Substitutions in a nanobody against a bacterial thioredoxin-like protein

The target is a bacterial protein containing a thioredoxin-like fold domain, and the binder is a nanobody.

Target sequence: MKILVFSKKDISVIEENYLKDFYDTLQRDNYEVVPVDTEEVDGIAKAEIYDIYSTPSVVVTTNDGTFIQGWKGEIPPLSEVKYYLLT

Starting nanobody: QVQLVETGGGLVQAGGSLRLSCAASGNIFSIQVMGWYRQAPGKQRELVAAISRDGRTVYADSVQGRFTISRDNAKNAVYLQMNSLTPEDTAVYFCNALELTRGGPIKLYLYWGQGTQVTVSS

The site centres on the target's last helix, S79 to L86, with its terminal T87 and the strand residue I68. At the start, target Y83 is surrounded by binder V33 in CDR1, framework residues Y37 and L47, A50 in CDR2, and N96, L98 and L110 in CDR3. The binder's CDR2 also covers target L86, while binder L108 reaches target I68.

Numbering is sequential along each chain, and residues belong to the binder unless marked as the target's. Each candidate is made from and compared with the template, the best design so far. All structures and outcomes are computed, and none has been confirmed by experiment.

1. Q: What does V33L+R56W+L100Y do? A: Predicted affinity decreases sharply. In the template, V33 lies against target Y83, L86 and T87, R56 hydrogen-bonds to the backbone of target L86, and L100 in CDR3 grazes target T87. The candidate cannot be placed reliably, so crowding by the larger side chains and loss of the arginine's bond are only possible explanations.

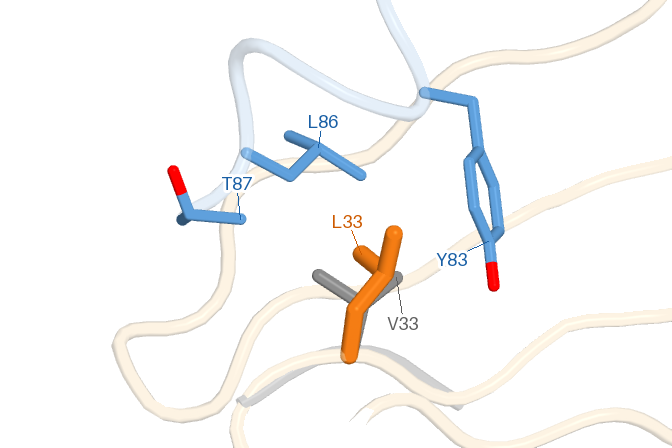
V33L is overlaid on the template's pose near target Y83, L86 and T87, with the old side chain gray, the new one orange and target residues blue. These views use one predicted model apiece and draw its polar contacts as dashes; the text goes by what most predictions agree on, which may be fewer bonds.

2. Q: How does T57G+L100I compare? A: Predicted affinity is essentially unchanged, and the template stays. Position 57 in CDR2 has no lasting target contact with either residue. I100 sits more closely against target T87 than leucine does, but L98 loses that same contact and V58 loses target S79, so the effects may cancel.

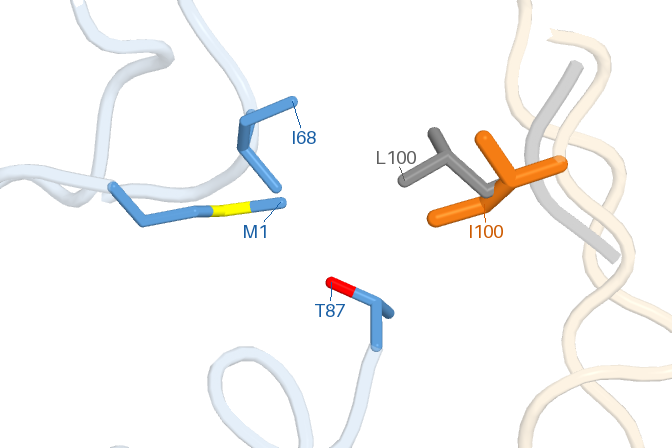
L100I is shown with target M1, I68 and T87.

3. Q: What follows from R56H+L98T+L110P? A: A large predicted loss, with no dependable binding arrangement. Besides removing the arginine at target L86, this replaces two leucines that flank target Y83. Threonine offers the ring less nonpolar surface and proline restricts the backbone, so either could disturb CDR3.

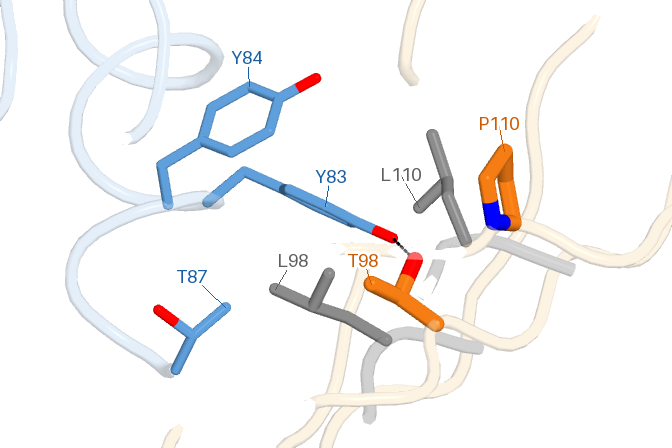
L98T+L110P is shown with target Y83, Y84 and T87.

4. Q: How does R56K+N96Y fare? A: It is expected to reduce affinity greatly, and its position on the target is uncertain. Lysine keeps the charge of R56 but lacks the flat guanidinium group and its hydrogen-bonding geometry. In the template, N96 hydrogen-bonds to target Y83, in a space that may be too small for tyrosine.

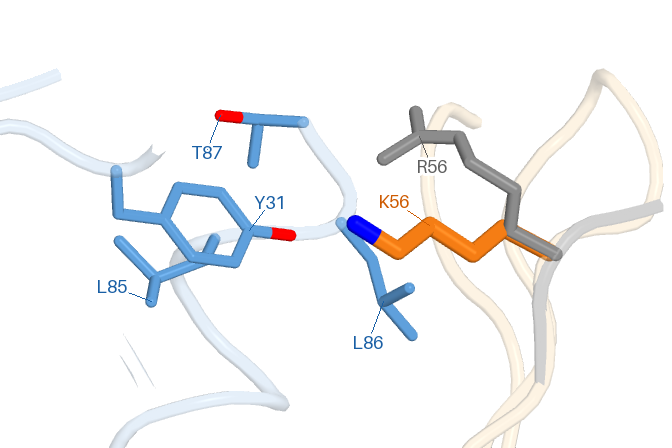
R56K is overlaid on the template's pose near target L85, L86 and T87.

5. Q: What happens with S52K+V58P, both in CDR2? A: Predicted affinity is much lower, and no reliable complex emerges. The template's small S52 rests against target L86, while V58 spans target S79, K82 and L86. A long, charged lysine may fit poorly here, or proline may distort the stretch that faces the helix.

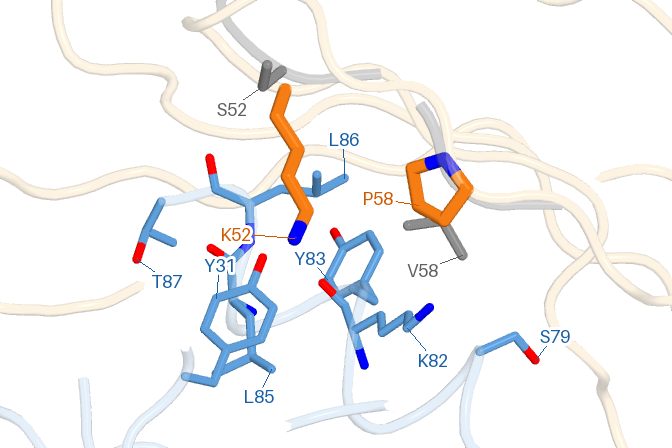
S52K+V58P is overlaid on the template's pose near target S79, K82 and L86.

6. Q: What is the effect of V58L+L110I? A: The pair is predicted to impair binding severely. V58 ordinarily meets the helix and L110 meets target Y83, but the new contacts cannot be established. Both substitutions preserve hydrophobic character while moving a branch point, which suggests that shape matters at one or both positions.

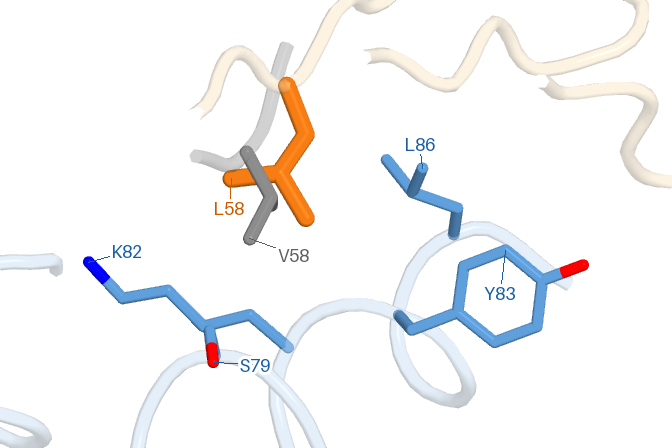
V58L is shown with target S79, K82, Y83 and L86.

7. Q: Where does R56L+L110I stand? A: Predicted affinity falls far below the template's, without a trustworthy placement. A leucine side chain cannot reproduce the hydrogen bond from R56 to target L86. However, L110I is shared with the previous candidate and could contribute to both losses.

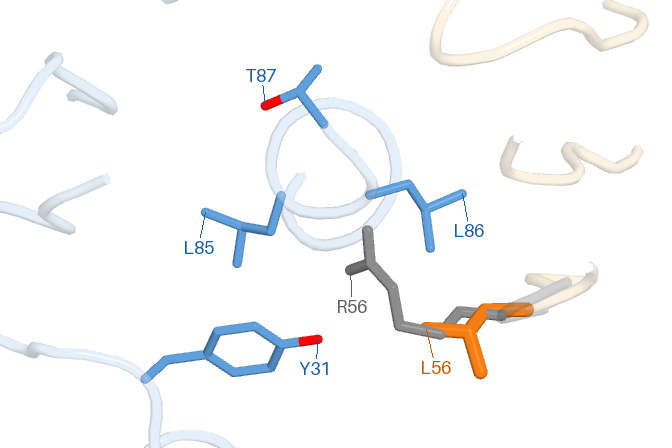
R56L is shown with target L85, L86 and T87.

8. Q: What comes of S52Y+R56I+Y59G? A: Predicted affinity decreases steeply, leaving the new contacts unknown. Both S52 and R56 adjoin target L86 in the template, and here one gains a bulky ring while the other loses its hydrogen-bond donors. Y59 only brushes target S79, though glycine there might loosen CDR2.

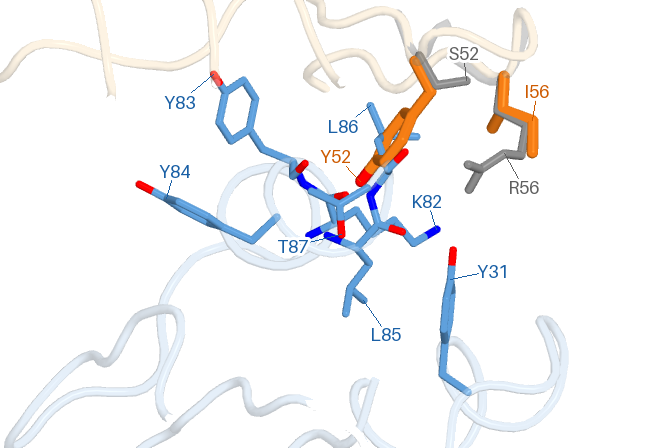
S52Y+R56I is overlaid on the template's pose near target L85, L86 and T87.

9. Q: How does the design respond to S52T+L110Y? A: With a large predicted loss and no clear binding geometry. Threonine adds a methyl group where serine meets target L86, and tyrosine puts a large ring where leucine meets target Y83. Either might crowd the interface, but their effects cannot be separated.

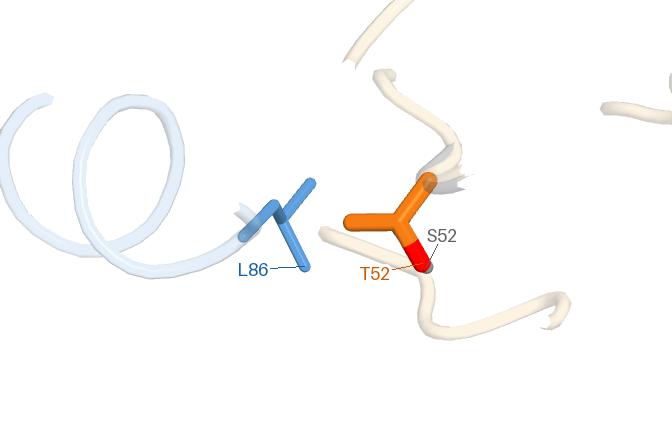
S52T is overlaid on the template's pose beside target L86.

10. Q: What does S52N+T57W+L100V do? A: Predicted affinity increases, and this becomes the template. N52 keeps serine's contact with target L86 and adds a hydrogen bond to its backbone, plausibly because the amide reaches farther than a hydroxyl. V100 settles against target T87, and W57 lightly touches target L86. Meanwhile, R56 gives up its bond to target L86, V58 parts from that residue, and V33 leaves target T87. The new bond may explain the gain, but no substitution is isolated.

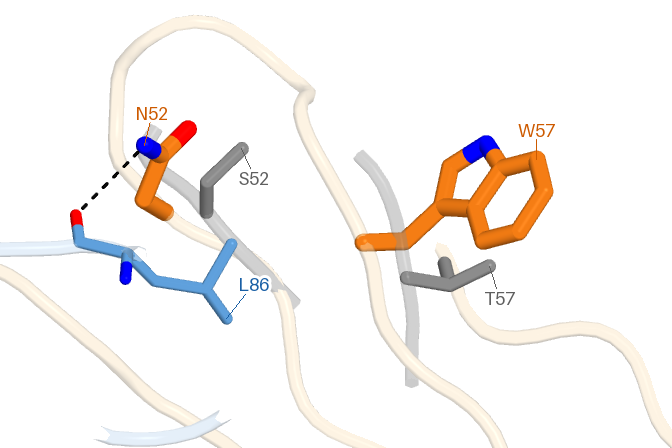
S52N+T57W is shown with target L86.

11. Q: How does N52R+L108A+L110H compare? A: Predicted affinity is lower. R52 retains the backbone bond to target L86 but loses the close packing, and A108 scarcely reaches target I68 and Y84, which L108 covers in the template. H110 stays against target Y83 and adds a hydrogen bond to target Y84, while I106 gains target T62. The lost packing seems to outweigh these additions.

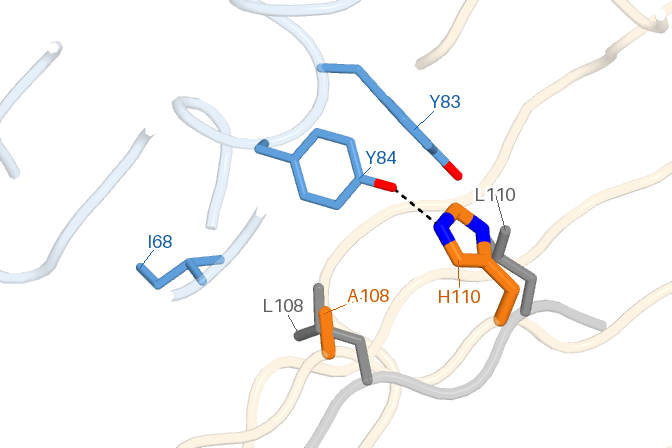
L108A+L110H is shown with target I68, Y83 and Y84.

12. Q: What happens with L98V+L110M in CDR3? A: The pair is expected to reduce affinity. Both positions still meet target Y83, but the shorter V98 no longer reaches target Y84. That gap may be the cost, despite new contacts from V33 and L108 to target T87 and from I106 to target T62.

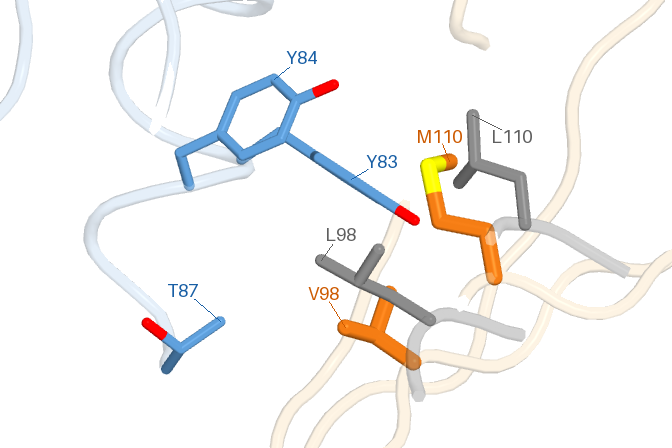
L98V+L110M is shown with target Y83, Y84 and T87.

13. Q: What follows from N52D+L108A? A: A predicted loss. D52 makes only slight contact with target L86 and loses the hydrogen bond, as expected if a backbone carbonyl needs a donor that charged aspartate lacks. A108 keeps target I68 but loses target Y84. R56 regains its bond to target L86 and N96 fits more closely against target Y83, apparently without making up the difference.

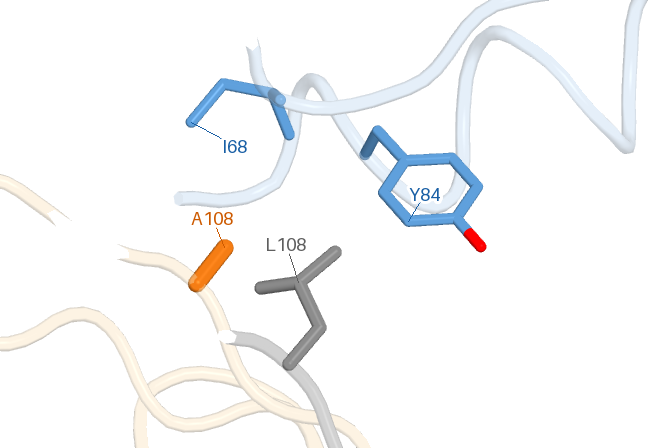
L108A is shown with target I68 and Y84.

14. Q: How does V33I+P105G fare? A: It is predicted to improve binding, and both substitutions enter the template. I33 contacts target Y83 and L86 as valine does, and N96 gains packing against target Y83. Position 105 in CDR3 has no persistent contact before or after. The contacts explain little, though isoleucine may fill the space better or glycine may relax the loop.

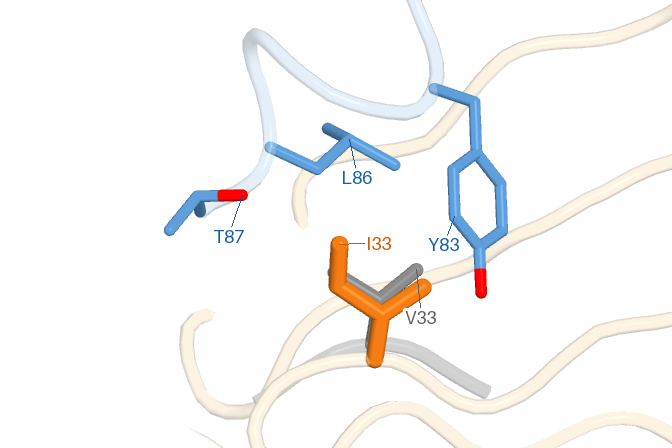
V33I is shown with target Y83, L86 and T87.

15. Q: What is the effect of N52L+W57F+L110V? A: Predicted affinity is far lower, and the complex is poorly defined. In the template, W57 only skims target L86, as L110 does target Y83 and Y84. N52 makes the firmest contact of the three, so suspicion falls on its replacement by leucine, which is similar in size but has no side-chain donor.

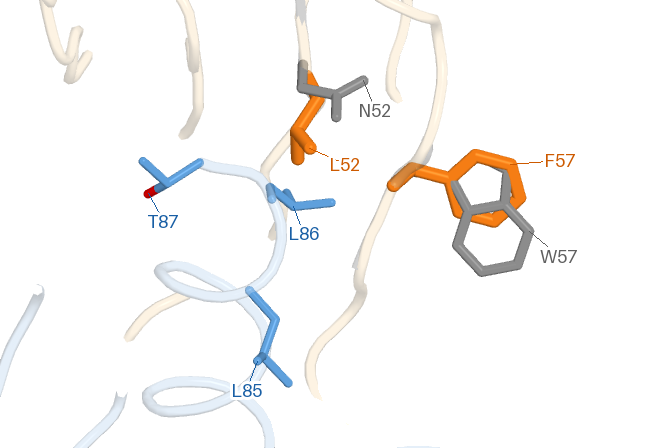
N52L+W57F is overlaid on the template's pose near target L85, L86 and T87.

16. Q: What comes of I33F+N52F+L108V? A: The combination is expected to reduce affinity drastically, and yields no credible placement. I33 and N52 both adjoin target L86, where two phenyl rings may not fit and neither could supply asparagine's bond. Valine also shortens the side chain that spans target I68 and Y84.

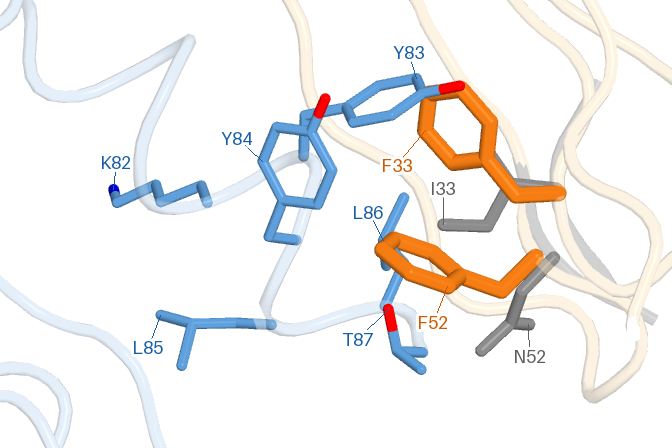
I33F+N52F is overlaid on the template's pose near target Y83, L86 and T87.

17. Q: Where does G104I+L110H stand? A: Predicted affinity is higher, making this the new template. Where leucine makes only glancing contacts, H110 lies against target Y83 and hydrogen-bonds to target Y84, a sensible role for a compact, polar ring between tyrosines. L47 gains contact with target E80, while N96 loses packing against target Y83. Position 104 has no steady contact either way, so histidine is the likelier contributor. Its presence in candidate 11 suggests that accompanying substitutions can mask a useful one.

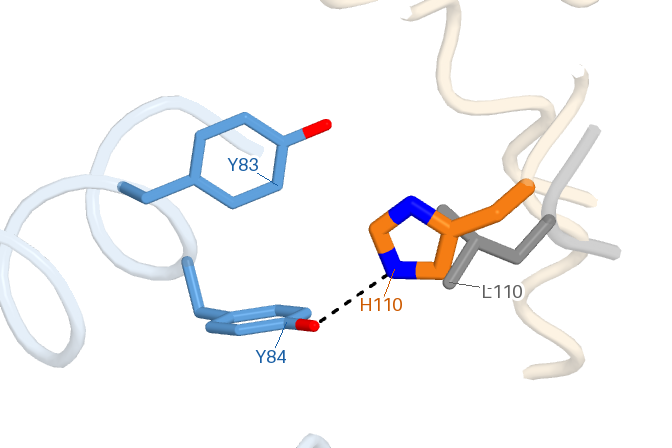
L110H is shown with target Y83 and Y84.

18. Q: What does N52L+L108F do? A: It brings a large predicted loss, with no reliable view of the new interface. Leucine again removes the amide that bonds to target L86. Phenylalanine may also be too bulky for the place L108 occupies against target I68 and Y84.

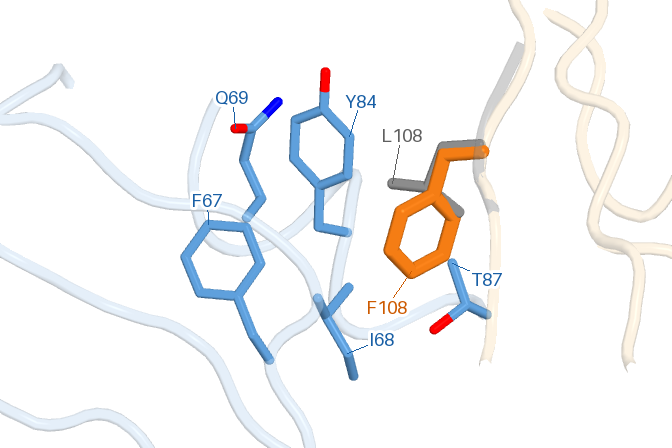
L108F is overlaid on the template's pose near target F67, I68 and Y84.

19. Q: How does I33V+L108I compare? A: Predicted affinity decreases. V33 keeps target Y83 and L86 but misses target T87, which I33 reaches in this template. I108 keeps target I68 but loses target Y84. Added contacts from Y37, I106 and H110, to target Y83, T62 and Y84 respectively, do not appear to compensate.

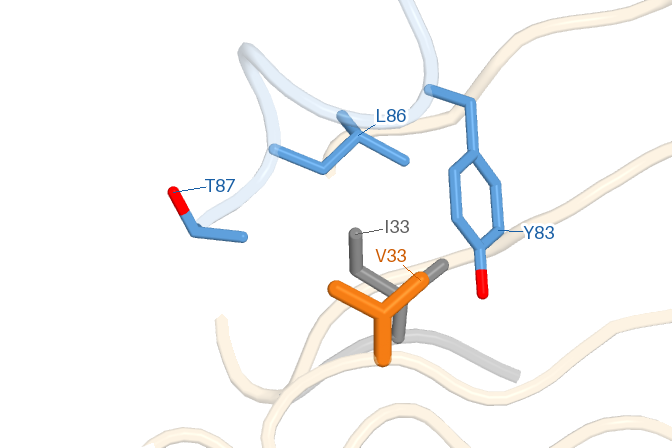
I33V is shown with target Y83, L86 and T87.

The best design is candidate 17, which carries V33I+S52N+T57W+L100V+G104I+P105G+L110H. Its predicted affinity is far higher than the starting nanobody's, and its interface is modelled with confidence.

Final nanobody: QVQLVETGGGLVQAGGSLRLSCAASGNIFSIQIMGWYRQAPGKQRELVAAINRDGRWVYADSVQGRFTISRDNAKNAVYLQMNSLTPEDTAVYFCNALEVTRGIGIKLYHYWGQGTQVTVSS

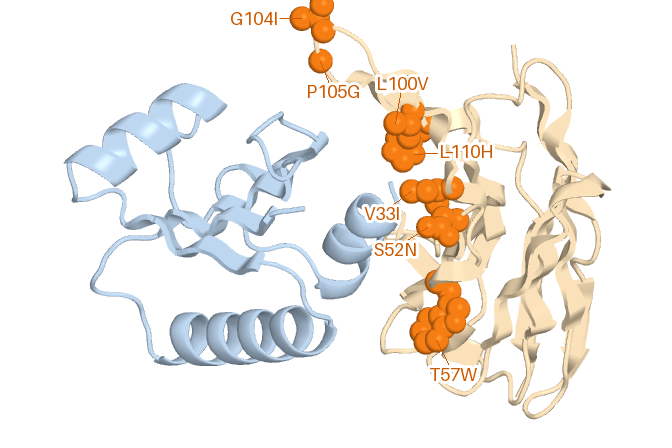
The final complex shows the target in pale blue and the binder in pale orange, with side chains that differ from the start as orange spheres.

The predictions favor a binder that fits closely around the end of the target's last helix, using medium-sized nonpolar side chains and a few well-placed hydrogen bonds. Target Y83 is the centre, enclosed by binder I33, L47, A50, L98 and H110 and hydrogen-bonded by N96. Position 33 seems to prefer a beta-branched residue, especially isoleucine. Target Y84 is best served by leucines at 98 and 108, the latter also covering target I68, and by a hydrogen-bonding histidine at 110.

At the helix end, the predictions favor donors for the target backbone. In the final design N52 bonds to target L86 and R56 to target L85, and both lie against target L86. Aliphatic residues complete the rim, with V58 at target S79 and K82, V100 at target T87 and I106 at target T66. W57, I104 and G105 are carried along without a clear interface role.

The predictions argue against replacing R56 or L108, exchanging N52 for a nonpolar or charged residue, shortening L98, placing aromatic rings at 33, 52, 96 or 100, and putting proline at 58 or 110. Because every candidate combines substitutions, these preferences are inferred from patterns and are firmest where several candidates agree, as at 52, 56 and 108.